# Reading a nanobody interface with excisionase

The target is excisionase from Vibrionaceae.

Target sequence: MELLTLPANKWVGSNIVTATFGLTEEALNNYRQKVWQQGKHYLKIGTSGEASLRKAKIVYNIAEINTWIESYPQQ

Starting nanobody, numbered sequentially along the chain: QVQLVESGGGLVQPGGSLRLSCAASRSLSDFLFMGWYRQAPGKERESVASHFGNSYTNYADSVKGRFTISRDNAKNTVYLQMNSLKPEDTAVYYCTTLDKDTLERSWGQGTQVTVSS

Computed backbone of the complex, before any changes:
Amino acid sequence: MELLTLPANKWVGSNIVTATFGLTEEALNNYRQKVWQQGKHYLKIGTSGEASLRKAKIVYNIAEINTWIESYPQQ
Amino acid sequence: QVQLVESGGGLVQPGGSLRLSCAASRSLSDFLFMGWYRQAPGKERESVASHFGNSYTNYADSVKGRFTISRDNAKNTVYLQMNSLKPEDTAVYYCTTLDKDTLERSWGQGTQVTVSS
């Protein structure tokens, strides 16, 4: 019997992305709204149960972001 | 708008080395990435080496271990060190950037690299 281990670092928090690229959280918000796709470049992870105001945690896939950087804009 | 000026191309024998430079008209901190692409006659332009943000680099499989991308932030310049050159490396090499704010892609005019006996 072995505990299944999931890949730990496929999706990272915004602090890793901002440090990697020298970006602000506001810039990340702009990219999410204008050019990035949920499910590919970022995910909104819902919080478990909520009583009132809920904020989704947002995680990012740096490999997909790098691919987007290299191809943008698509011809 | 950013101006990118490549230099360092030329004719070299197989096994030789060249170092390409790309001087940008603005701070390198303005860009998500700086990279080198190449285009051989009759072929599509392809990515060769990329420097993402502060630390990530990536290379095409065909150049790994032979080419090294680097940068000098004080000089607003990115470099491509090309070692162990092969005839199939013959191409026009282009420098490119992606602006953090505008998301505009910019390209230099290219520099010719020819690897021939």
């Amino acid at each position: 019997m072995e505990l299944l281990t999931l890949p730990a670092n496929k999706w990272v928090g915004s602090n890793i992305v901002t440090a990697t690229f020298g970006l602000t959280e506001e810039a990340l918000n702009n990219y999410r709204q204008k050019v990035w796709q949920q499910g590919k470049h970022y995910l909104k992870i819902g919080t478990s149960g909520e009583a009132s105001l809920r904020k989704a945690k947002i995680v990012y896939n740096i490999a997909e972001i790098n691919t987007w950087i290299e191809s943008y804009p698509q011809q | 708008q950013v101006q990118l000026v490549e230099s360092g191309g030329g004719l070299v024998q197989p096994g030789g080395s060249l170092r390409l430079s790309c001087a940008a008209s603005r701070s390198l901190s303005d860009f998500l990435f700086m990279g080198w692409y190449r285009q051989a006659p009759g072929k599509e332009r392809e990515s060769v080496a990329s420097h993402f943000g502060n630390s990530y680099t990536n290379y095409a499989d065909s150049v790994k271990g032979r080419f090294t991308i680097s940068r000098d932030n004080a000089k607003n310049t990115v470099y491509l060190q090309m070692n162990s050159l092969k005839p199939e490396d013959t191409a026009v090499y282009y420098c490119t950037t992606l602006d953090k704010d505008t998301l505009e892609r910019s390209w230099g005019q290219g520099t010719q690299v020819t690897v021939s006996s």

All structures and binding effects described here are computed, so however plausible they seem, they are predictions and not measurements.

## CDR2 and target Asn66

The first candidate changes the binder's tyrosine 56 to glutamate, in CDR2. This variant is predicted to gain affinity for the target. The tyrosine rests against target Thr20 and Ile62, whereas the glutamate hydrogen-bonds to target Asn66. An asparagine amide is a natural donor for a carboxylate, and this pairing appears to be worth more than the ring's packing. The Glu56 variant becomes the best design so far.

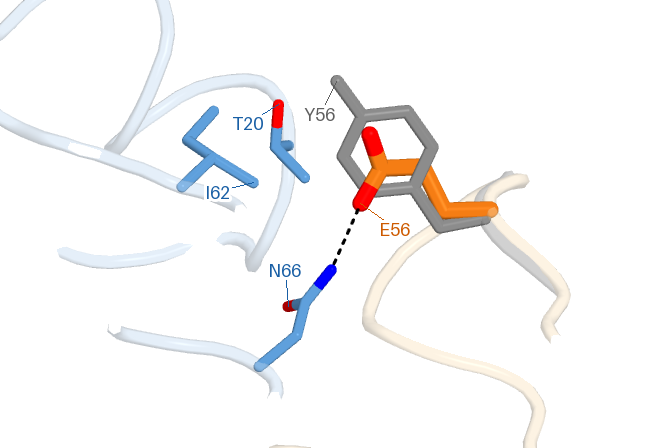
Tyrosine 56 to glutamate, with the old side chain in gray, the new one in orange and target Thr20, Ile62 and Asn66 in blue. The close-ups each come from a single predicted structure, whose polar contacts are dashed; the discussion ignores those that don't recur across predictions.

## CDR3 and the surface around target Trp68

The next candidate changes leucine 98 to lysine and arginine 105 to glycine, both in CDR3. Calculations indicate that the pair strongly disfavors complex formation. Binder Leu98 lies against target Trp68, Ile69 and Tyr72, while Arg105 hydrogen-bonds to the target backbone at Ile69, Glu70 and Tyr72, where a helix ends. The variant has no reliable modelled placement. A charge on a hydrophobic patch and the loss of the arginine's bonds could each be responsible. Neither change is kept.

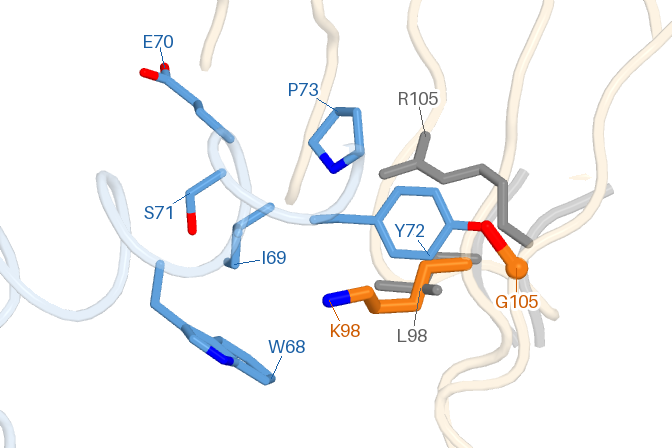
Leucine 98 to lysine and arginine 105 to glycine, with target residues Trp68 through Pro73.

Applied to this binder, changing leucine 103 to tyrosine in CDR3 is predicted to be highly detrimental to binding. The leucine sits among target Tyr31, Val35, Trp68 and Tyr72. With tyrosine, no convincing complex emerges. The site is rich in aromatic rings, but it may lack room for another. Leu103 stays.

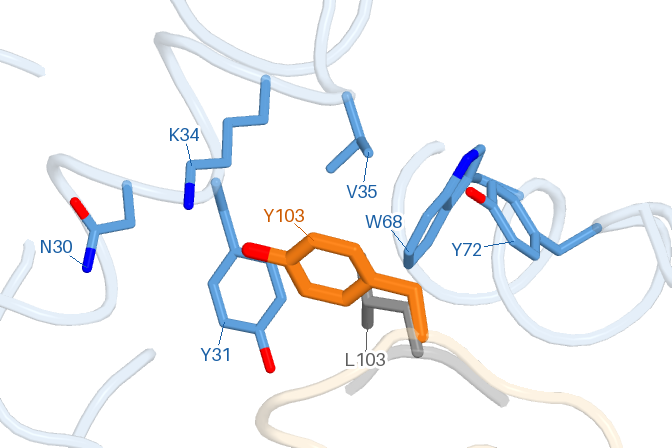
Leucine 103 to tyrosine, with target residues including Tyr31, Val35, Trp68 and Tyr72.

## CDR1 and CDR2 around target Ile69 and Glu70

Now leucine 32 changes to isoleucine in CDR1, and serine 50 to valine in CDR2. This variant is expected to lose a great deal of affinity. Binder Leu32 nestles against target Phe21, Leu23, Tyr31, Trp68 and Ile69, and Ser50 hydrogen-bonds to target Glu70. The new arrangement cannot be modelled with confidence. Isoleucine branches closer to the backbone than leucine, and valine has no hydroxyl, so either could spoil the fit. Both are dropped.

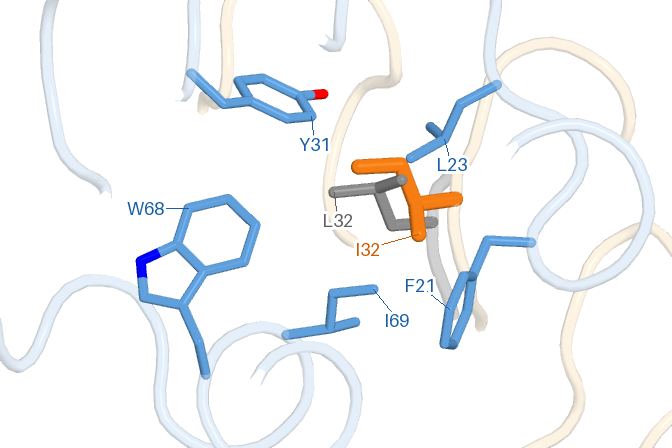
Leucine 32 to isoleucine, with target Phe21, Leu23, Tyr31, Trp68 and Ile69.

Calculations indicate that changing phenylalanine 33 to leucine, in CDR1, disfavors complex formation. Both side chains touch target Ile69 and Glu70, but other contacts shift. Binder Leu32 loses target Phe21 and binder Leu98 loses target Trp68, although binder Arg105 picks up target Pro73. The phenyl ring may help hold the surrounding hydrophobic residues in position, and it is retained.

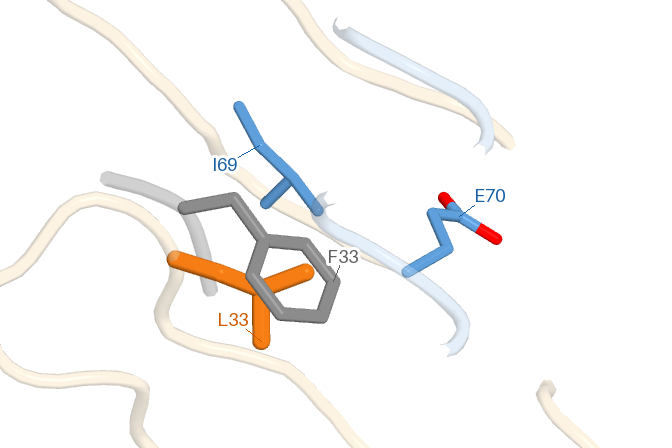
Phenylalanine 33 to leucine, with target Ile69 and Glu70.

Changing asparagine 58 to arginine, in CDR2, is predicted to be beneficial for binding. The asparagine only grazes target Glu70. The longer, positively charged arginine forms a salt bridge with that glutamate, hydrogen-bonds to target Thr67 and lies along Asn66. Nearby, binder Ser50 gains packing against target Glu70, and binder Asn54 against target Thr20. Reach and complementary charge plausibly explain the gain. The best design so far now carries Glu56 and Arg58.

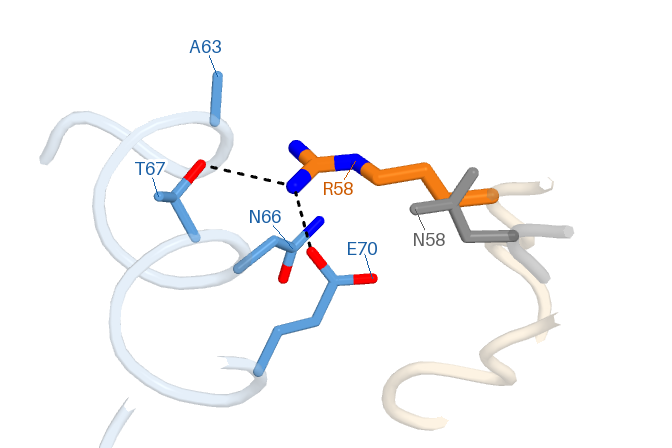
Asparagine 58 to arginine, with target Ala63, Asn66, Thr67 and Glu70.

The variant that changes phenylalanine 33 to lysine, in CDR1, is predicted to lose much of its affinity. The phenylalanine covers target Ile69, while the lysine variant finds no dependable binding position. Target Glu70 is close, yet a nearby opposite charge does not guarantee a useful salt bridge. As with leucine, removing the ring seems costly, and here a charge beside the hydrophobic Ile69 may add to the cost. Phe33 remains.

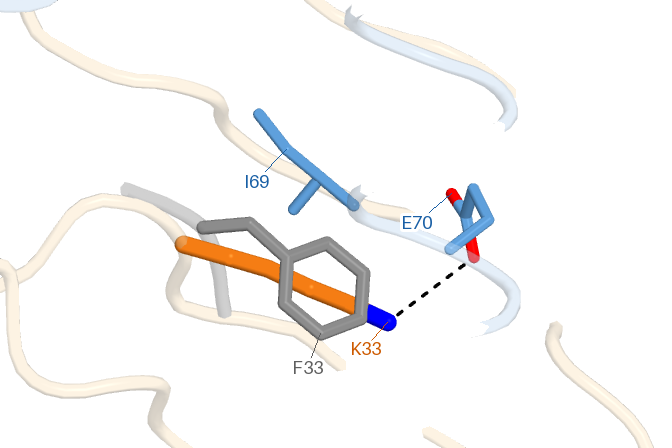
Phenylalanine 33 to lysine, with target Ile69 and Glu70.

## The target surface from Phe21 to Tyr31

Calculations indicate that changing lysine 100 to valine, in CDR3, disfavors complex formation. Valine preserves the packing against target Leu23 and the hydrogen bond from the binder's backbone to target Tyr31. It loses the lysine's hydrogen bonds to the target backbone at Phe21 and Gly22, which probably accounts for the decline, since a short hydrocarbon side chain cannot replace an amino group. The change is set aside.

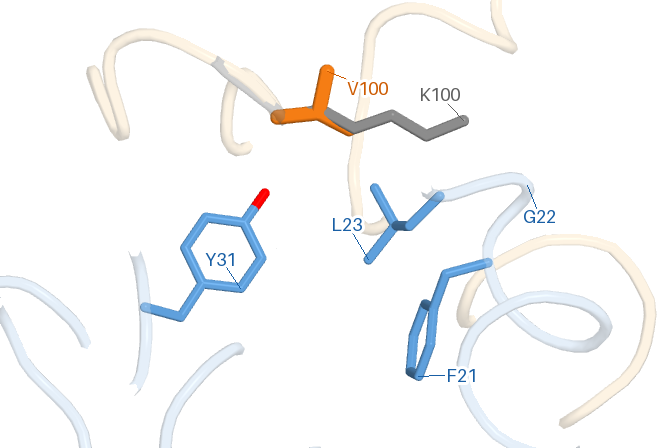
Lysine 100 to valine, with target Phe21, Gly22, Leu23 and Tyr31.

Applied alone, changing leucine 32 to serine in CDR1 is predicted to be severely detrimental. The leucine fills the space bounded by target Phe21, Leu23, Tyr31, Trp68 and Ile69, and without it no credible complex is obtained. A small polar side chain would presumably leave this nonpolar surface poorly covered. Leu32 is kept.

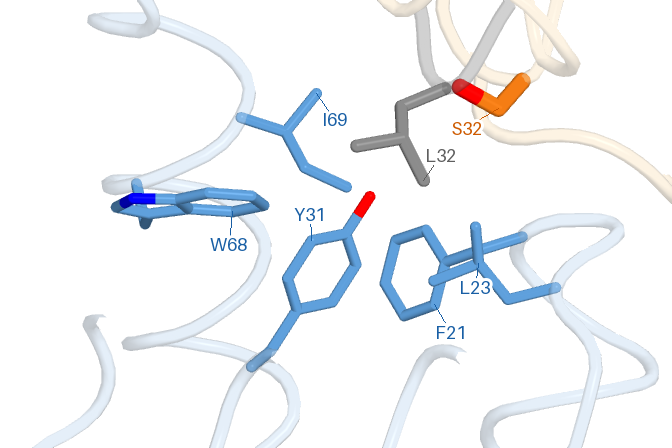
Leucine 32 to serine, with target Phe21, Leu23, Tyr31, Trp68 and Ile69.

## The helix face at target Ile69 and Glu70

This candidate changes phenylalanine 33 to methionine in CDR1 and serine 50 to tyrosine in CDR2. It is expected to lose affinity by a wide margin. Methionine still touches target Ile69, and tyrosine, like serine, packs against and hydrogen-bonds to target Glu70. The losses lie elsewhere: binder Phe52 leaves target Ile69 and Glu70, and binder Leu32 leaves target Tyr31. Crowding by the tyrosine or loss of the phenyl ring's support could explain this. Neither change is adopted.

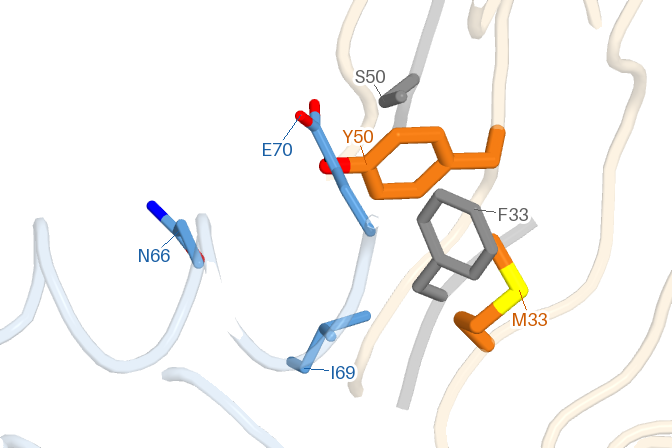
Serine 50 to tyrosine and phenylalanine 33 to methionine, with target Asn66, Ile69 and Glu70.

## CDR3 beside target Tyr72

Calculations indicate that changing leucine 103 to arginine together with arginine 105 to glycine, both in CDR3, strongly disfavors complex formation. The first change puts a long charged side chain where leucine meets target Tyr31, Val35, Trp68 and Tyr72. The second removes the side chain that bonds to the target backbone at Ile69, Glu70 and Tyr72. The resulting placement is too uncertain to interpret, and the blame cannot be divided. The best design so far stands.

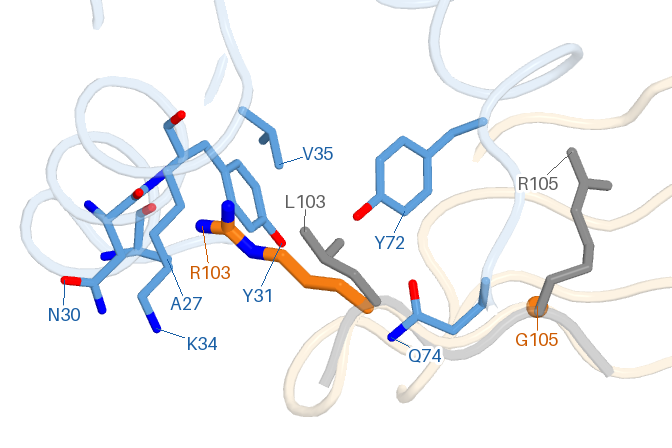
Leucine 103 to arginine and arginine 105 to glycine, with the variant laid onto the earlier design's pose near target Tyr31, Val35 and Tyr72.

## The turn at target Phe21 and Gly22

Changing glycine 53 to tyrosine, in CDR2, is predicted to be detrimental to binding. Glycine hardly reaches target Thr20 and Phe21, whereas tyrosine lies against Phe21 and Gly22. The contacts alone do not explain the result, though so large a ring may fit awkwardly at this turn. Added contact need not mean better predicted binding, and the tyrosine is discarded.

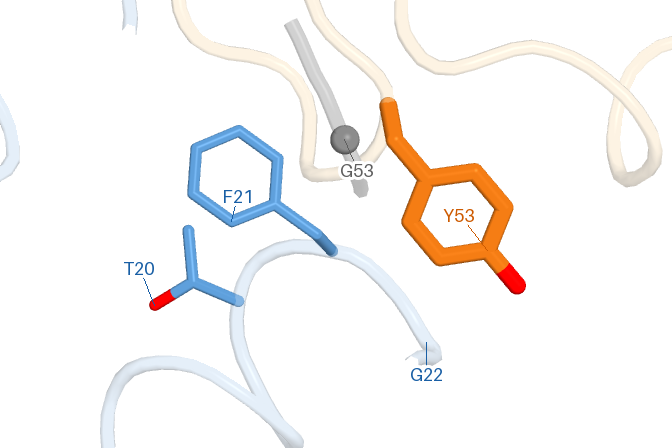
Glycine 53 to tyrosine, with target Thr20, Phe21 and Gly22.

The variant that changes lysine 100 to threonine, in CDR3, is predicted to lose affinity. Like valine, threonine keeps the contact with target Leu23 and the backbone bond to target Tyr31, but gives up the bonds to the target backbone at Phe21 and Gly22. Polarity alone therefore seems insufficient: the donor probably needs a long side chain to deliver it. Lys100 stays.

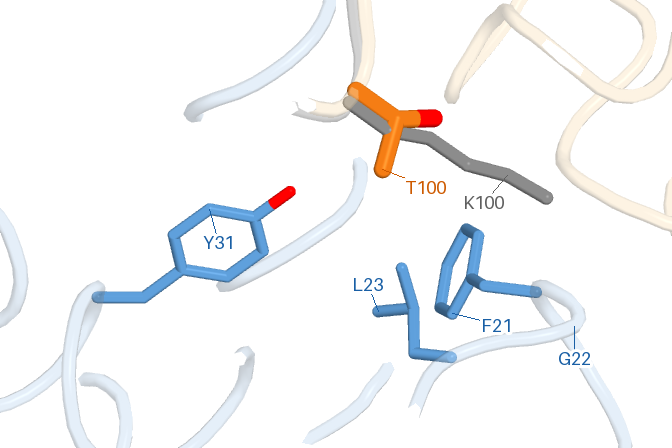
Lysine 100 to threonine, with target Phe21, Gly22, Leu23 and Tyr31.

## CDR2 and CDR3 along the target helix from Ile62 to Ser71

Here glutamate 56 changes to arginine in CDR2, and leucine 103 to tyrosine in CDR3. Calculations indicate that the combination heavily disfavors complex formation. Arg56 trades the bond with target Asn66 for packing and a hydrogen bond at target Thr20. Tyr103 touches target Tyr31, Val35 and Tyr72, but misses Trp68. Binder Arg58 also loses its bond to target Thr67, and binder Ser50 and Asn54 lose packing. Tyr103 alone fares very poorly in an earlier candidate, so it may be enough to explain this, leaving the effect of Arg56 uncertain. Neither is carried forward.

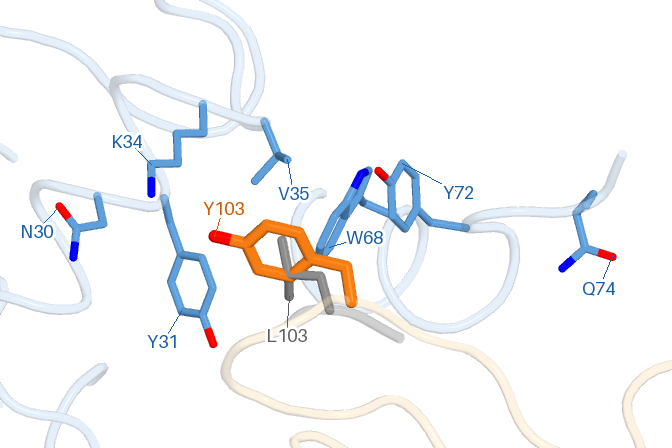
Leucine 103 to tyrosine, with target residues including Tyr31, Val35, Trp68 and Tyr72.

Applied to this binder, changing arginine 105 to histidine in CDR3 is predicted to be very detrimental. Histidine keeps the bond to the target backbone at Tyr72 and packs against Tyr72 and Pro73, but loses the backbone bonds at Ile69 and Glu70. Farther away, binder Leu32 loses target Phe21, and binder Asn54 exchanges its bonds at target Ala19 and Thr20 for contacts with Phe21 and Asn66. A helix end exposes carbonyl oxygens, which arginine's long reach, positive charge and multiple donors likely satisfy better. Arg105 is retained.

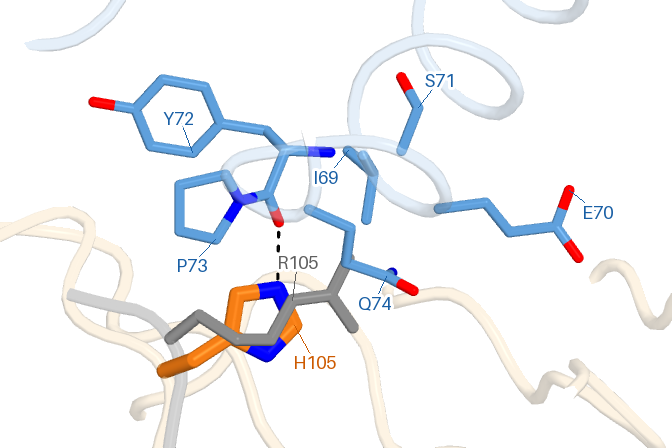
Arginine 105 to histidine, with target residues Ile69 through Gln74.

The variant that changes phenylalanine 52 to asparagine, in CDR2, is expected to lose affinity. The phenyl ring lies across target Asn66, Ile69 and Glu70. Asparagine still touches Ile69 and hydrogen-bonds to Asn66 and Glu70, but binder Ser50 loses its hold on Glu70, and the CDR2 contacts around target Thr20 rearrange. The new polar bonds apparently do not make up for the ring's broad coverage and the lost serine bond. Phe52 remains.

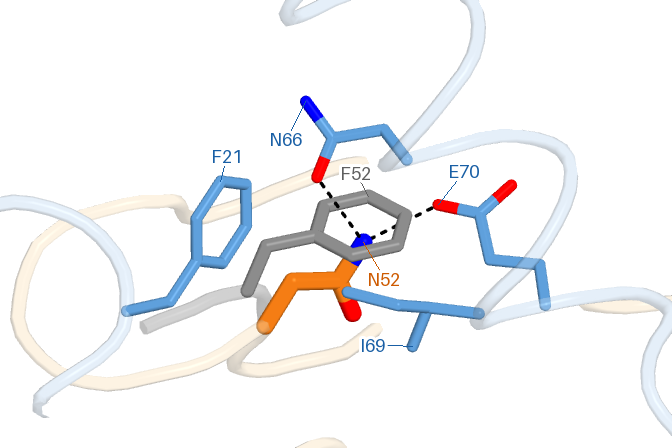
Phenylalanine 52 to asparagine, with target Phe21, Asn66, Ile69 and Glu70.

Another candidate changes phenylalanine 52 to leucine and glutamate 56 to aspartate, both in CDR2. Calculations indicate that this strongly disfavors complex formation. Leucine touches target Asn66 and Ile69 but no longer Glu70. Aspartate loses the bond to target Asn66 and merely brushes Thr20. Binder Ser50, Arg58 and Leu98 also lose contacts, with target Glu70, Thr67 and Trp68 respectively. Both changes preserve chemical class while shortening reach, which may be the problem, although their separate effects are unknown. Both are dropped.

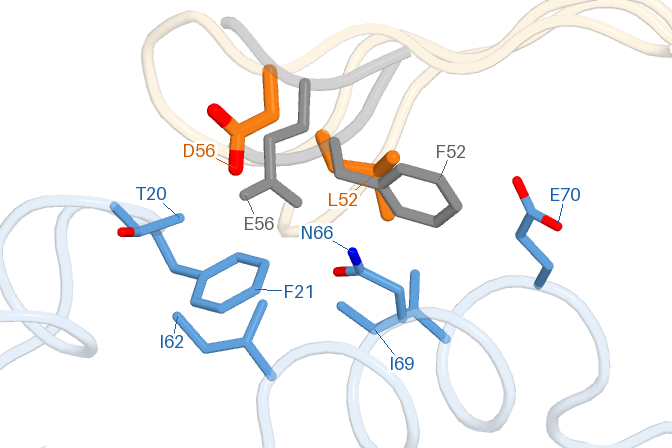
Phenylalanine 52 to leucine and glutamate 56 to aspartate, with target residues including Thr20, Asn66, Ile69 and Glu70.

## The tip of CDR2 at target Thr20 and Phe21

Changing glycine 53 to serine and serine 55 to glycine, both in CDR2, is predicted to be beneficial for binding. Where Gly53 makes only glancing contact, Ser53 packs against target Phe21 and hydrogen-bonds to its backbone. Position 55 has no lasting target contact before or after. Binder Asn54 gains packing on Phe21 while giving up its bonds at target Ala19 and Thr20, and binder Leu32 loses Phe21. A small hydroxyl side chain may suit this turn better than tyrosine does, and Gly55 may help the loop adjust, but neither can be credited alone. Both changes are kept.

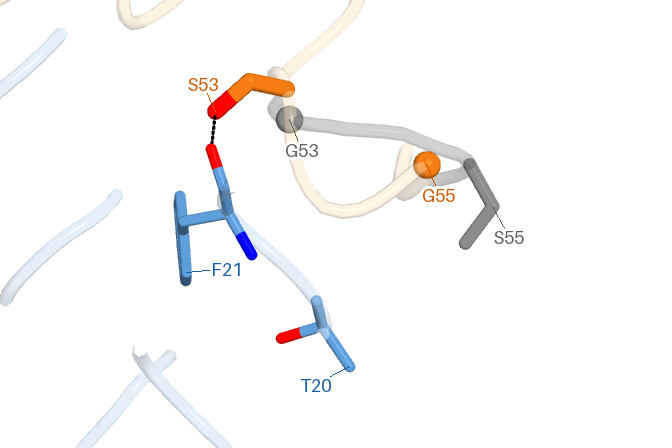
Glycine 53 to serine and serine 55 to glycine, with target Thr20 and Phe21.

## The assembled interface

This candidate is the best design overall. It carries Ser53, Gly55, Glu56 and Arg58, all in CDR2. Its interface is modelled with confidence, and it is predicted to bind far better than the starting nanobody.

Final sequence: QVQLVESGGGLVQPGGSLRLSCAASRSLSDFLFMGWYRQAPGKERESVASHFSNGETRYADSVKGRFTISRDNAKNTVYLQMNSLKPEDTAVYYCTTLDKDTLERSWGQGTQVTVSS

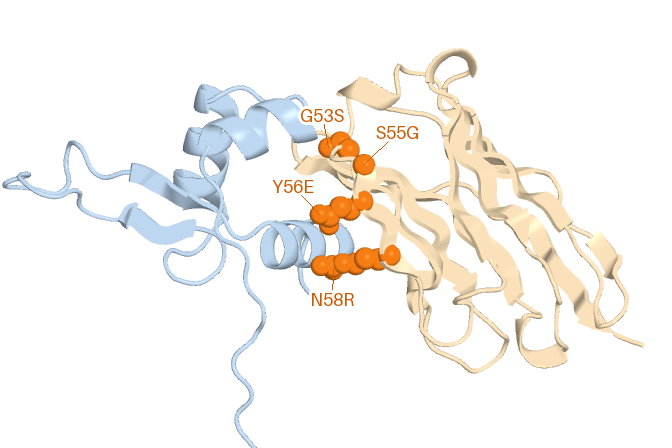
The whole final complex, with the target in pale blue, the binder in pale orange and side chains that differ from the start as orange spheres.

## What this target wants from a binder

The predictions favor closely fitted hydrophobic side chains over the target surface formed by Leu23, Tyr31, Val35, Trp68, Ile69 and Tyr72. Binder Leu32, Leu98 and Leu103 provide this cover, with the rings of Phe33 and Phe52 against Ile69. The evidence for Leu98 is less direct, because it changes only in a pair.

Around that core, they favor polar groups with the right reach. Binder Lys100 bonds to the target backbone at Phe21 and Gly22, and Arg105 to the backbone at the helix end. Glu56 pairs with target Asn66, while Arg58 engages target Thr67 and Glu70. Binder Ser50 and framework Tyr37, which is never varied, also bond to Glu70, the latter through the target's backbone. Beside target Phe21, the small Ser53 is favored in combination with Gly55.

The predictions argue against putting charge or small polar groups in the hydrophobic core, replacing either phenyl ring, adding tyrosine's bulk at binder positions 53 or 103, and shortening Lys100 or Arg105.